Student: The target is a bacterial putative restriction endonuclease domain-containing protein, possibly just one domain of it: MTAVAIKMYTQEEYLELERAAEYKSEYYRGEIFAMSGASRYHNRITENLSIEVGGFLKGKPCQSFSRDMRVHIPENTLYTYPDLLIVCGKPEFLDNQTDTLLNPSVIIEVLSPSTEGYDQGKKFHLYRSLKTLTEYVLIDSQEERAEVYRKGSDGVWRLASEADDLEGSIEIAHIGLTLKMADIYSQVDALRQ

The starting design is a 63-residue minibinder: DEEDAELYAKIYEEGKEAYKDDPDAFRRFLAVMLRLAPRVTAAELYAQALRNIERYKERYGGQ

In silico complex, binder last:
Amino acid sequence: MTAVAIKMYTQEEYLELERAAEYKSEYYRGEIFAMSGASRYHNRITENLSIEVGGFLKGKPCQSFSRDMRVHIPENTLYTYPDLLIVCGKPEFLDNQTDTLLNPSVIIEVLSPSTEGYDQGKKFHLYRSLKTLTEYVLIDSQEERAEVYRKGSDGVWRLASEADDLEGSIEIAHIGLTLKMADIYSQVDALRQ
Amino acid sequence: DEEDAELYAKIYEEGKEAYKDDPDAFRRFLAVMLRLAPRVTAAELYAQALRNIERYKERYGGQ
Repeated sequence: MTAVAIKMYTQEEYLELERAAEYKSEYYRGEIFAMSGASRYHNRITENLSIEVGGFLKGKPCQSFSRDMRVHIPENTLYTYPDLLIVCGKPEFLDNQTDTLLNPSVIIEVLSPSTEGYDQGKKFHLYRSLKTLTEYVLIDSQEERAEVYRKGSDGVWRLASEADDLEGSIEIAHIGLTLKMADIYSQVDALRQ
Repeated sequence: DEEDAELYAKIYEEGKEAYKDDPDAFRRFLAVMLRLAPRVTAAELYAQALRNIERYKERYGGQ
């Protein structure tokens, strides 16, 4: 079979299609990719995070957005949907719409074993080009493991907080939040039965 | 056209095999392909389907 040229979509074409779509897709350098759904473990953990982070942010000058908020990473021409976004101050949106956030301060991803390498490696590399991003949080869905990477004043990203059991906690310093591992993983054990 | 119909059938059958253990992922794959179909030729859509399957296997499929 002779090679067929792959259609490369402009960002404008992607956004038009995506804003009318029932199911989300990602855009990376001209290509559009379907997204998989979340496992029951992923769903439980993201719900727990929304409760803890959202509750903490009440009355503060930061707010969080769930996985229905798209983010644009312009340096890499990436459009994707992180599991949780945190922005402090005024949210900035693409195209005078409210569906595509430009200035997240914190991104939280909930991992599975099959995606761990991608989210820790390539995706993290892509996210580091966002000038507003100060912390990247990785929470494992299969075991009690969480890591916080933080951008130093020298621009260097370092592992700044981590925990590997239910007795521990992680710190999201940008908002001054300590997340207990027991809260992150609340009721996850019940799904393993 | 018969050539187009054959390509659409290949997209469906190859997707069904690639996502056989994840029906929700298959449904989402088909929804995206249907959304893209009016914008491209059947051959271009098939190439896009293969790229989607490749990314799925690379990102999620080892498990």

Where does it sit?

Tutor: Binder helix 2 lies against target L17, Y23 and A34 to G37. Helix 3 crosses the target's strand residues E26 and E31 to F33, reaching V4 and I6 at one end and Y118 at the other. All structures and binding effects here are computed by a predictive model rather than measured.

Student: Binder R35, in helix 2, touches target L17 and A21, pairs with E18 and hydrogen-bonds to Y23 and S25. R55, in helix 3, contacts target E26, F33 and Y118. Are R35M and R55Y predicted to make the binder stick better?

Tutor: Yes, predicted binding improves, and this mutant becomes the parent sequence. M35 keeps only target L17, while Y55 hydrogen-bonds to E26 and rests on F33. Tyrosine may suit that mix of acid and aromatic ring, though either substitution could explain the gain.

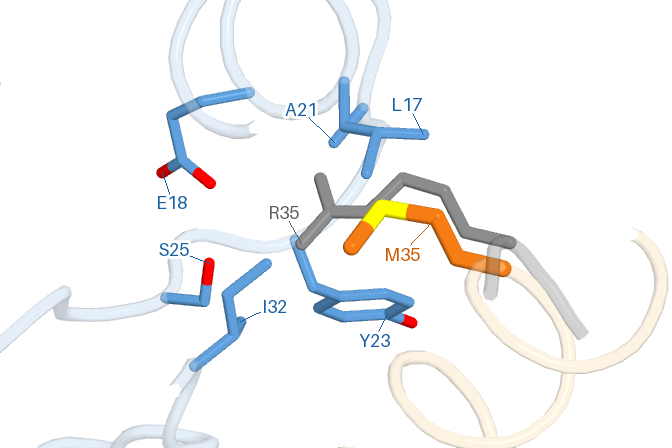
R35M near target L17, E18 and S25, with the old side chain gray, the new one orange and target residues blue. The close-ups each come from a single predicted structure, whose polar contacts are dashed; the text follows the consensus of the predictions, so the two can differ.

Student: Binder F29 grazes target A34, and loop residue V40 leans on target K7. Is modelled binding preserved, improved or reduced by F29N and V40R?

Tutor: Greatly reduced, in the prediction, with no reliable placement of the binder. Losing phenylalanine might weaken its core, or arginine might repel target K7, but there are no contacts to check.

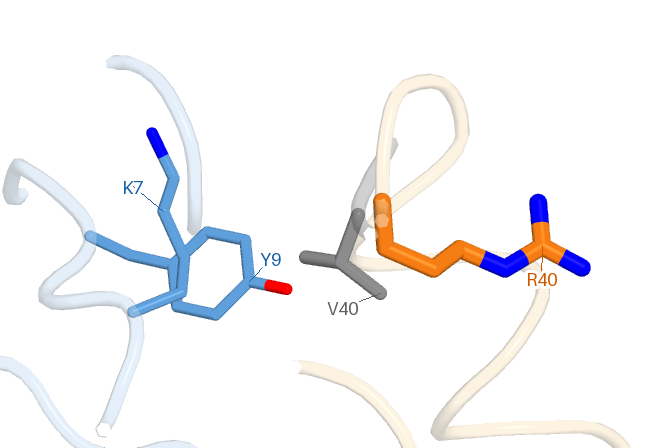
V40R beside target K7 and Y9, with the mutant laid onto the parent's pose.

Student: In helix 2, D24 hydrogen-bonds to the target's G37 backbone, and R28 lies across target Y23, S36 and G37. Would D24L and R28F be expected to raise or lower binding?

Tutor: Lower it, the model predicts. F28 covers the same residues, while L24 touches target G37 without the hydrogen bond. This patch of exposed backbone may prefer polar partners.

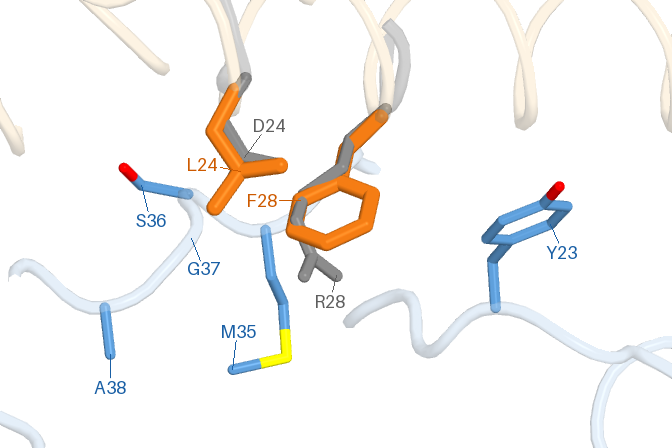
R28F and D24L near target Y23, S36 and G37.

Student: Binder A31 touches target Y23, R51 meets target I6 and pairs with E31, and Y55 contacts target E26 and F33. Would a mutant with A31V, R51Y and Y55W be expected to outcompete the parent sequence?

Tutor: No, it is predicted to lose badly, and its position on the target is uncertain. Added bulk or the loss of R51's charge could be responsible.

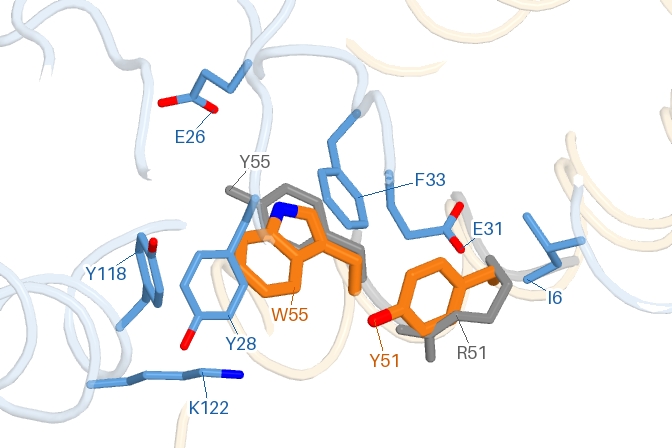
Y55W and R51Y near target I6, E26, E31 and F33.

Student: Loop residue R39 rests on target L17. Is R39H predicted to help the binder stick when combined with Y55E, at the position facing target E26 and F33?

Tutor: No, computed binding gets worse. H39 still touches target L17 and E55 still touches F33, but the hydrogen bond to E26 is gone. Putting an acid beside another acid is a likely cost.

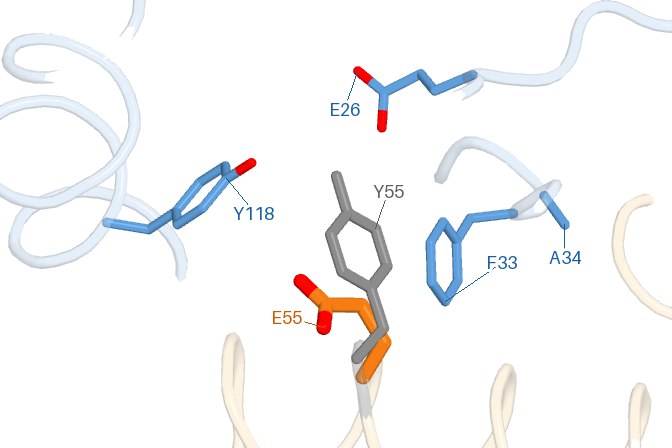
Y55E beside target E26 and F33.

Student: Binder M35 contacts target L17, and Q48 in helix 3 now only skims target I6, K7, Y9 and I32. Do M35Q and Q48T preserve, improve or reduce predicted binding?

Tutor: They improve it in the model, and both carry forward. Q35 touches target L17 and A21 and hydrogen-bonds to the L17 backbone, which methionine's side chain cannot do. That may be the benefit, since T48 makes little contact, although binder A47 also now reaches target I6.

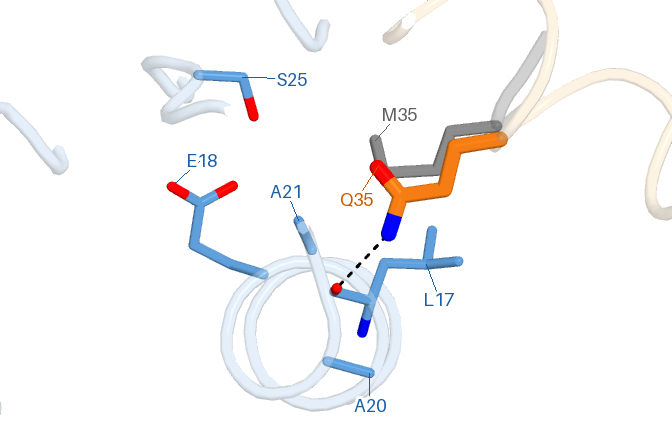
M35Q near target L17 and A21.

Student: A25 in helix 2 is just within reach of target S36, as G61 in helix 3 is of target S114. Are A25G and G61R predicted to raise or lower binding?

Tutor: Raise it, by prediction, so the parent sequence takes both. Neither new residue makes much contact. Binder D22 and Y60 gain hydrogen bonds to target S36, suggesting an indirect effect through a small shift in fit.

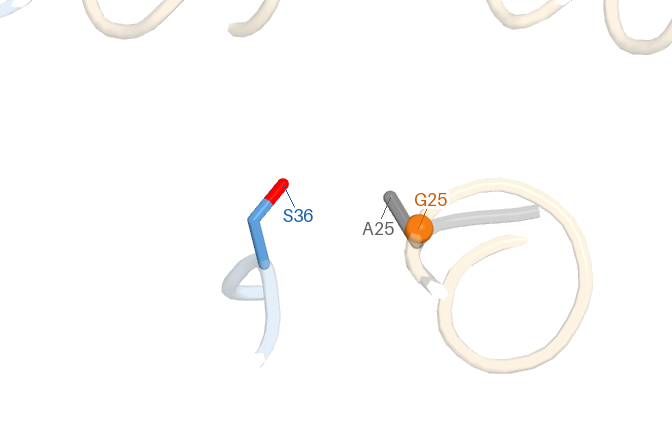
A25G near target S36.

Student: L36 in helix 2 sits on target Y9. In helix 3, Y56 grazes target S36, while E58 touches target Y118 and pairs with K122. Would L36R, Y56Q and E58V together beat the parent sequence in the model?

Tutor: No, the mutant is expected to lose by a wide margin. R36 gains contacts, including a salt bridge to target E18, but V58 loses its hold and Q56 hardly touches. Burying a charge by target Y9 and I32, or giving up the K122 pairing, may outweigh those gains.

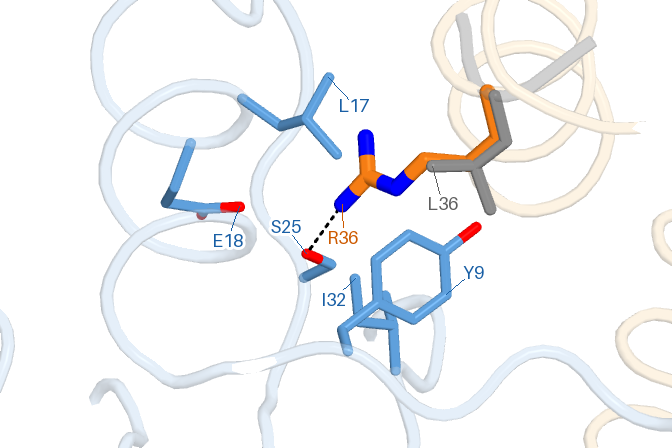
L36R among target Y9, L17, E18, S25 and I32.

Student: Binder Y55 hydrogen-bonds to target E26, E58 pairs with target K122, and loop residue G62 skims target S114. Are Y55F, E58L and G62D expected to make it stick better?

Tutor: No, predicted binding weakens. F55 lies against target F33 and Y118 but has no hydroxyl for E26. L58 loses the salt bridge, and D62 stays peripheral. The missing polar links probably matter.

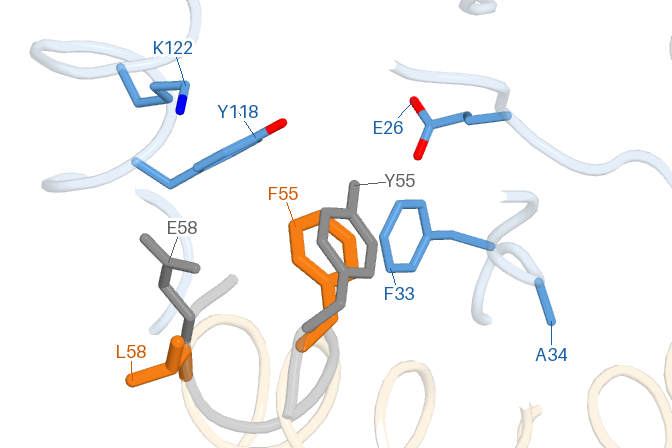
Y55F and E58L near target E26, F33, Y118 and K122.

Student: Binder A31 touches target Y23, V40 touches target K7, and A47 in helix 3 touches target I6. Is computed binding preserved, improved or reduced after A31S, V40A and A47L?

Tutor: Improved, the model says, and all three join the parent sequence. L47 spreads over target V4, A5 and I6, plausibly covering hydrophobic surface that alanine left open. S31 keeps target Y23, and A40 lets go of K7, whose contact now includes a hydrogen bond from the binder's R39 backbone. Binder L36 also reaches target I32. The credit cannot be divided.

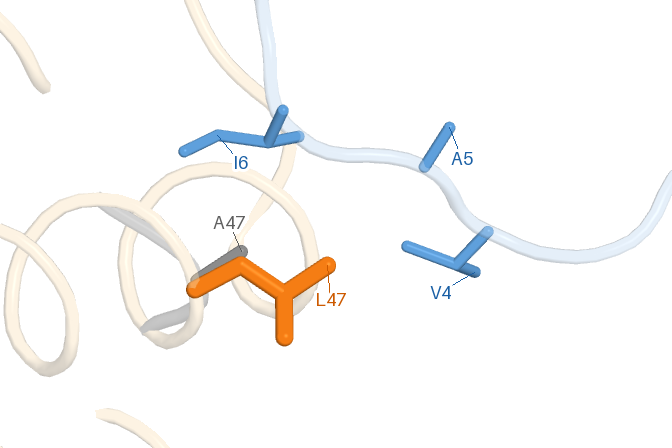
A47L against target V4, A5 and I6.

Student: So binder L36 lies on target Y9 and I32, and R39 contacts target K7 and L17. Would L36E and R39E be expected to raise or lower binding?

Tutor: Lower it sharply, according to the prediction. E36 keeps only target Y9, E39 hardly reaches K7, and binder Q35 loses its hydrogen bond to target L17. Acids seem ill suited to a hydrophobic patch bordered by glutamates.

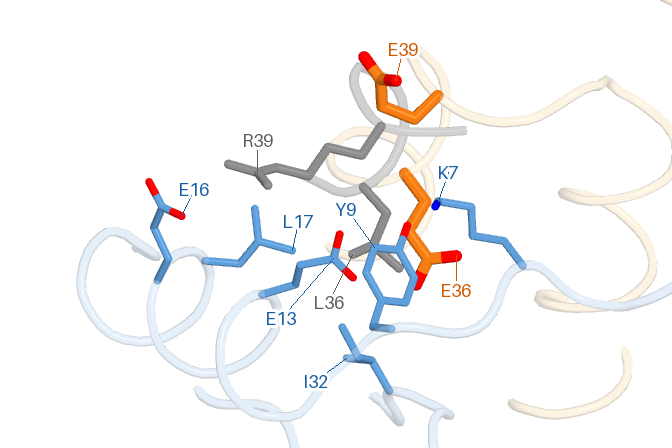
L36E and R39E near target K7, Y9, E13, E16, L17 and I32.

Student: Binder T48 brushes target I6, K7 and I32. Y55 now touches target Y118 as well as E26 and F33. Would T48E with Y55H be expected to outcompete the parent sequence?

Tutor: No, it is predicted to fall far behind. E48 gains a hydrogen bond to target Y9, but H55, though still against both rings, loses E26. Histidine may be too short, and E48 may pay for bringing charge near hydrophobic residues.

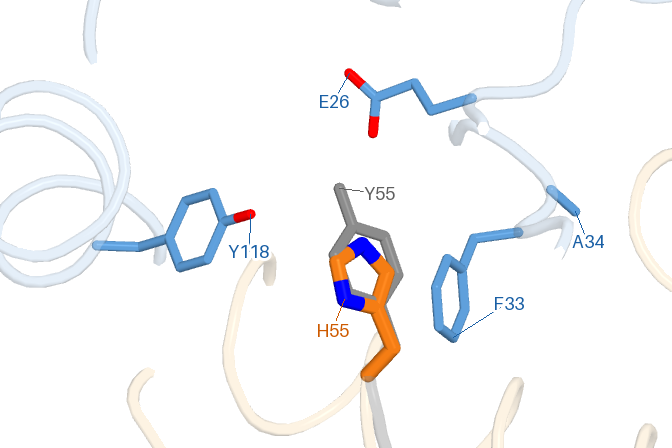
Y55H near target E26, F33 and Y118.

Student: E44 in helix 3 leans on target K7. Is E44D predicted to help the binder stick when paired with Y55T, replacing the tyrosine at target E26, F33 and Y118?

Tutor: No, modelled binding is much worse. D44 keeps target K7, but T55 retains only F33, and helix 2 loses some contacts too. Threonine's hydroxyl probably sits too near the backbone to stand in for tyrosine's.

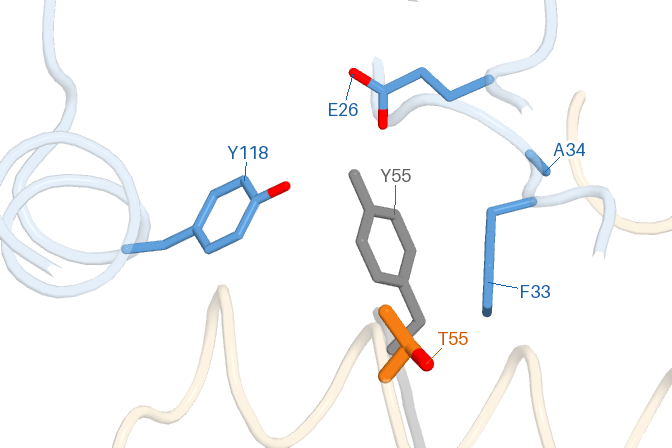
Y55T near target E26, F33 and Y118.

Student: Binder R39 touches target L17 and bonds through its backbone to K7, while A43 in helix 3 touches target V4. Is modelled binding preserved, improved or reduced by R39L and A43E?

Tutor: Roughly preserved, in the prediction, and the parent sequence stays. L39 keeps both interactions and adds target Y9, and E43 still meets V4. Arginine's charge appears dispensable here.

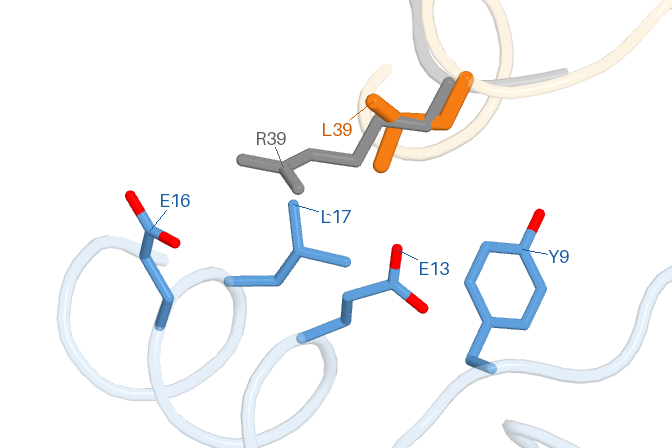
R39L near target Y9 and L17.

Student: Loop residue D22 now only grazes target S36, and E58 lies against target Y118 and K122. Are D22Y and E58K predicted to raise or lower binding?

Tutor: They are expected to lower it. Y22 gains a hydrogen bond to the target's G37 backbone, but K58 loses Y118 and the K122 salt bridge. Lysine facing lysine is the likelier problem.

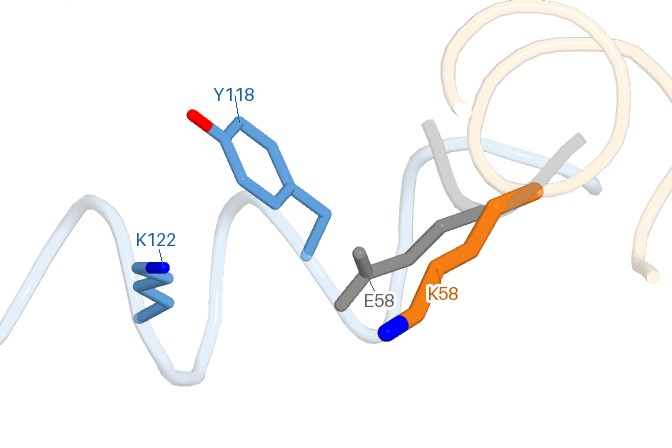
E58K near target Y118 and K122.

Student: Binder D24 skims target G37. In helix 3, N52 touches target F33 and hydrogen-bonds to the I32 and A34 backbone, while Y60 bonds to target S36 and S114. Would D24H, N52Q and Y60E outcompete the parent sequence in the model?

Tutor: No, a heavy loss is predicted. Q52 keeps the same contacts, H24 has no lasting partner, and E60 gives up Y60's bonds and packing. That points toward position 60, though glutamine's extra length could also strain the fit.

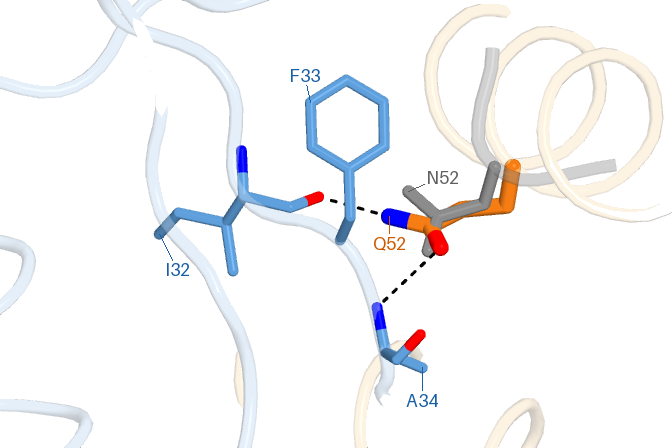
N52Q beside target I32, F33 and A34.

Student: Binder L47 covers target V4, A5 and I6, and Y55 contacts target E26, F33 and Y118. Are L47I and Y55K expected to make it stick better?

Tutor: No, computed binding declines. I47 misses target A5. K55 forms a salt bridge with target E26 and keeps F33 but loses Y118, and binder E58 loses its contacts too. Matching the charge apparently does not make up for the lost packing.

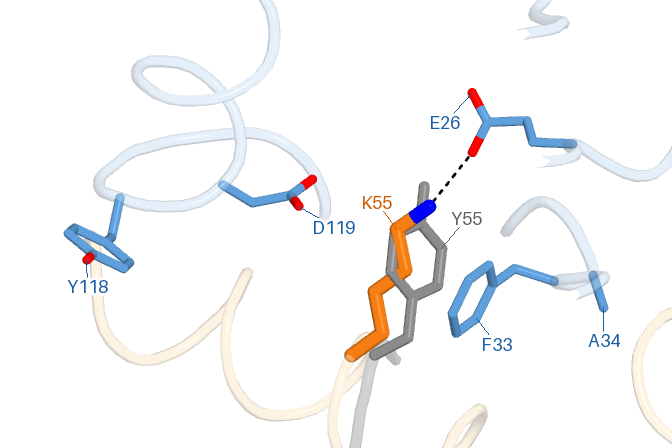
Y55K near target E26, F33 and Y118.

Student: Which design comes out best overall?

Tutor: The parent sequence carrying A25G, A31S, R35Q, V40A, A47L, Q48T, R55Y and G61R. It has a confidently modelled interface and is predicted to bind far better than the start: DEEDAELYAKIYEEGKEAYKDDPDGFRRFLSVMLQLAPRATAAELYLTALRNIEYYKERYRGQ

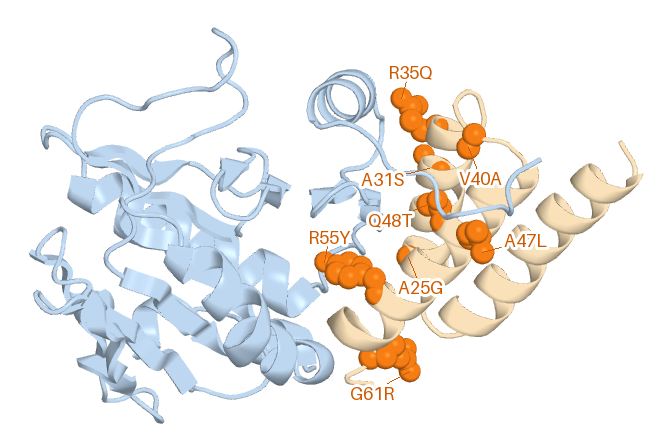
The final complex, with the target pale blue, the binder pale orange and side chains that differ from the start as orange spheres.

Student: What does this target want from a binder?

Tutor: Substitutions always came in groups, so each preference is an inference. On helix 3, the predictions favor leucine at 47 over target V4 to I6, and tyrosine at 55, offering a ring to target F33 and Y118 and a hydroxyl to E26. They favor keeping R51 opposite target E31, N52 on the target's strand backbone, E58 opposite target K122, and Y60 at target S36.

Along helix 2 and the following loop, they favor R28 across target Y23, S36 and G37, glutamine at 35 for the target's L17 backbone, and leucine at 36 on target Y9 and I32. Position 39 seems to accept arginine or leucine against target L17.

They argue against a charge at 36, an acid at 39, losing the acid at 58, and giving up either the ring or the long polar reach at 55.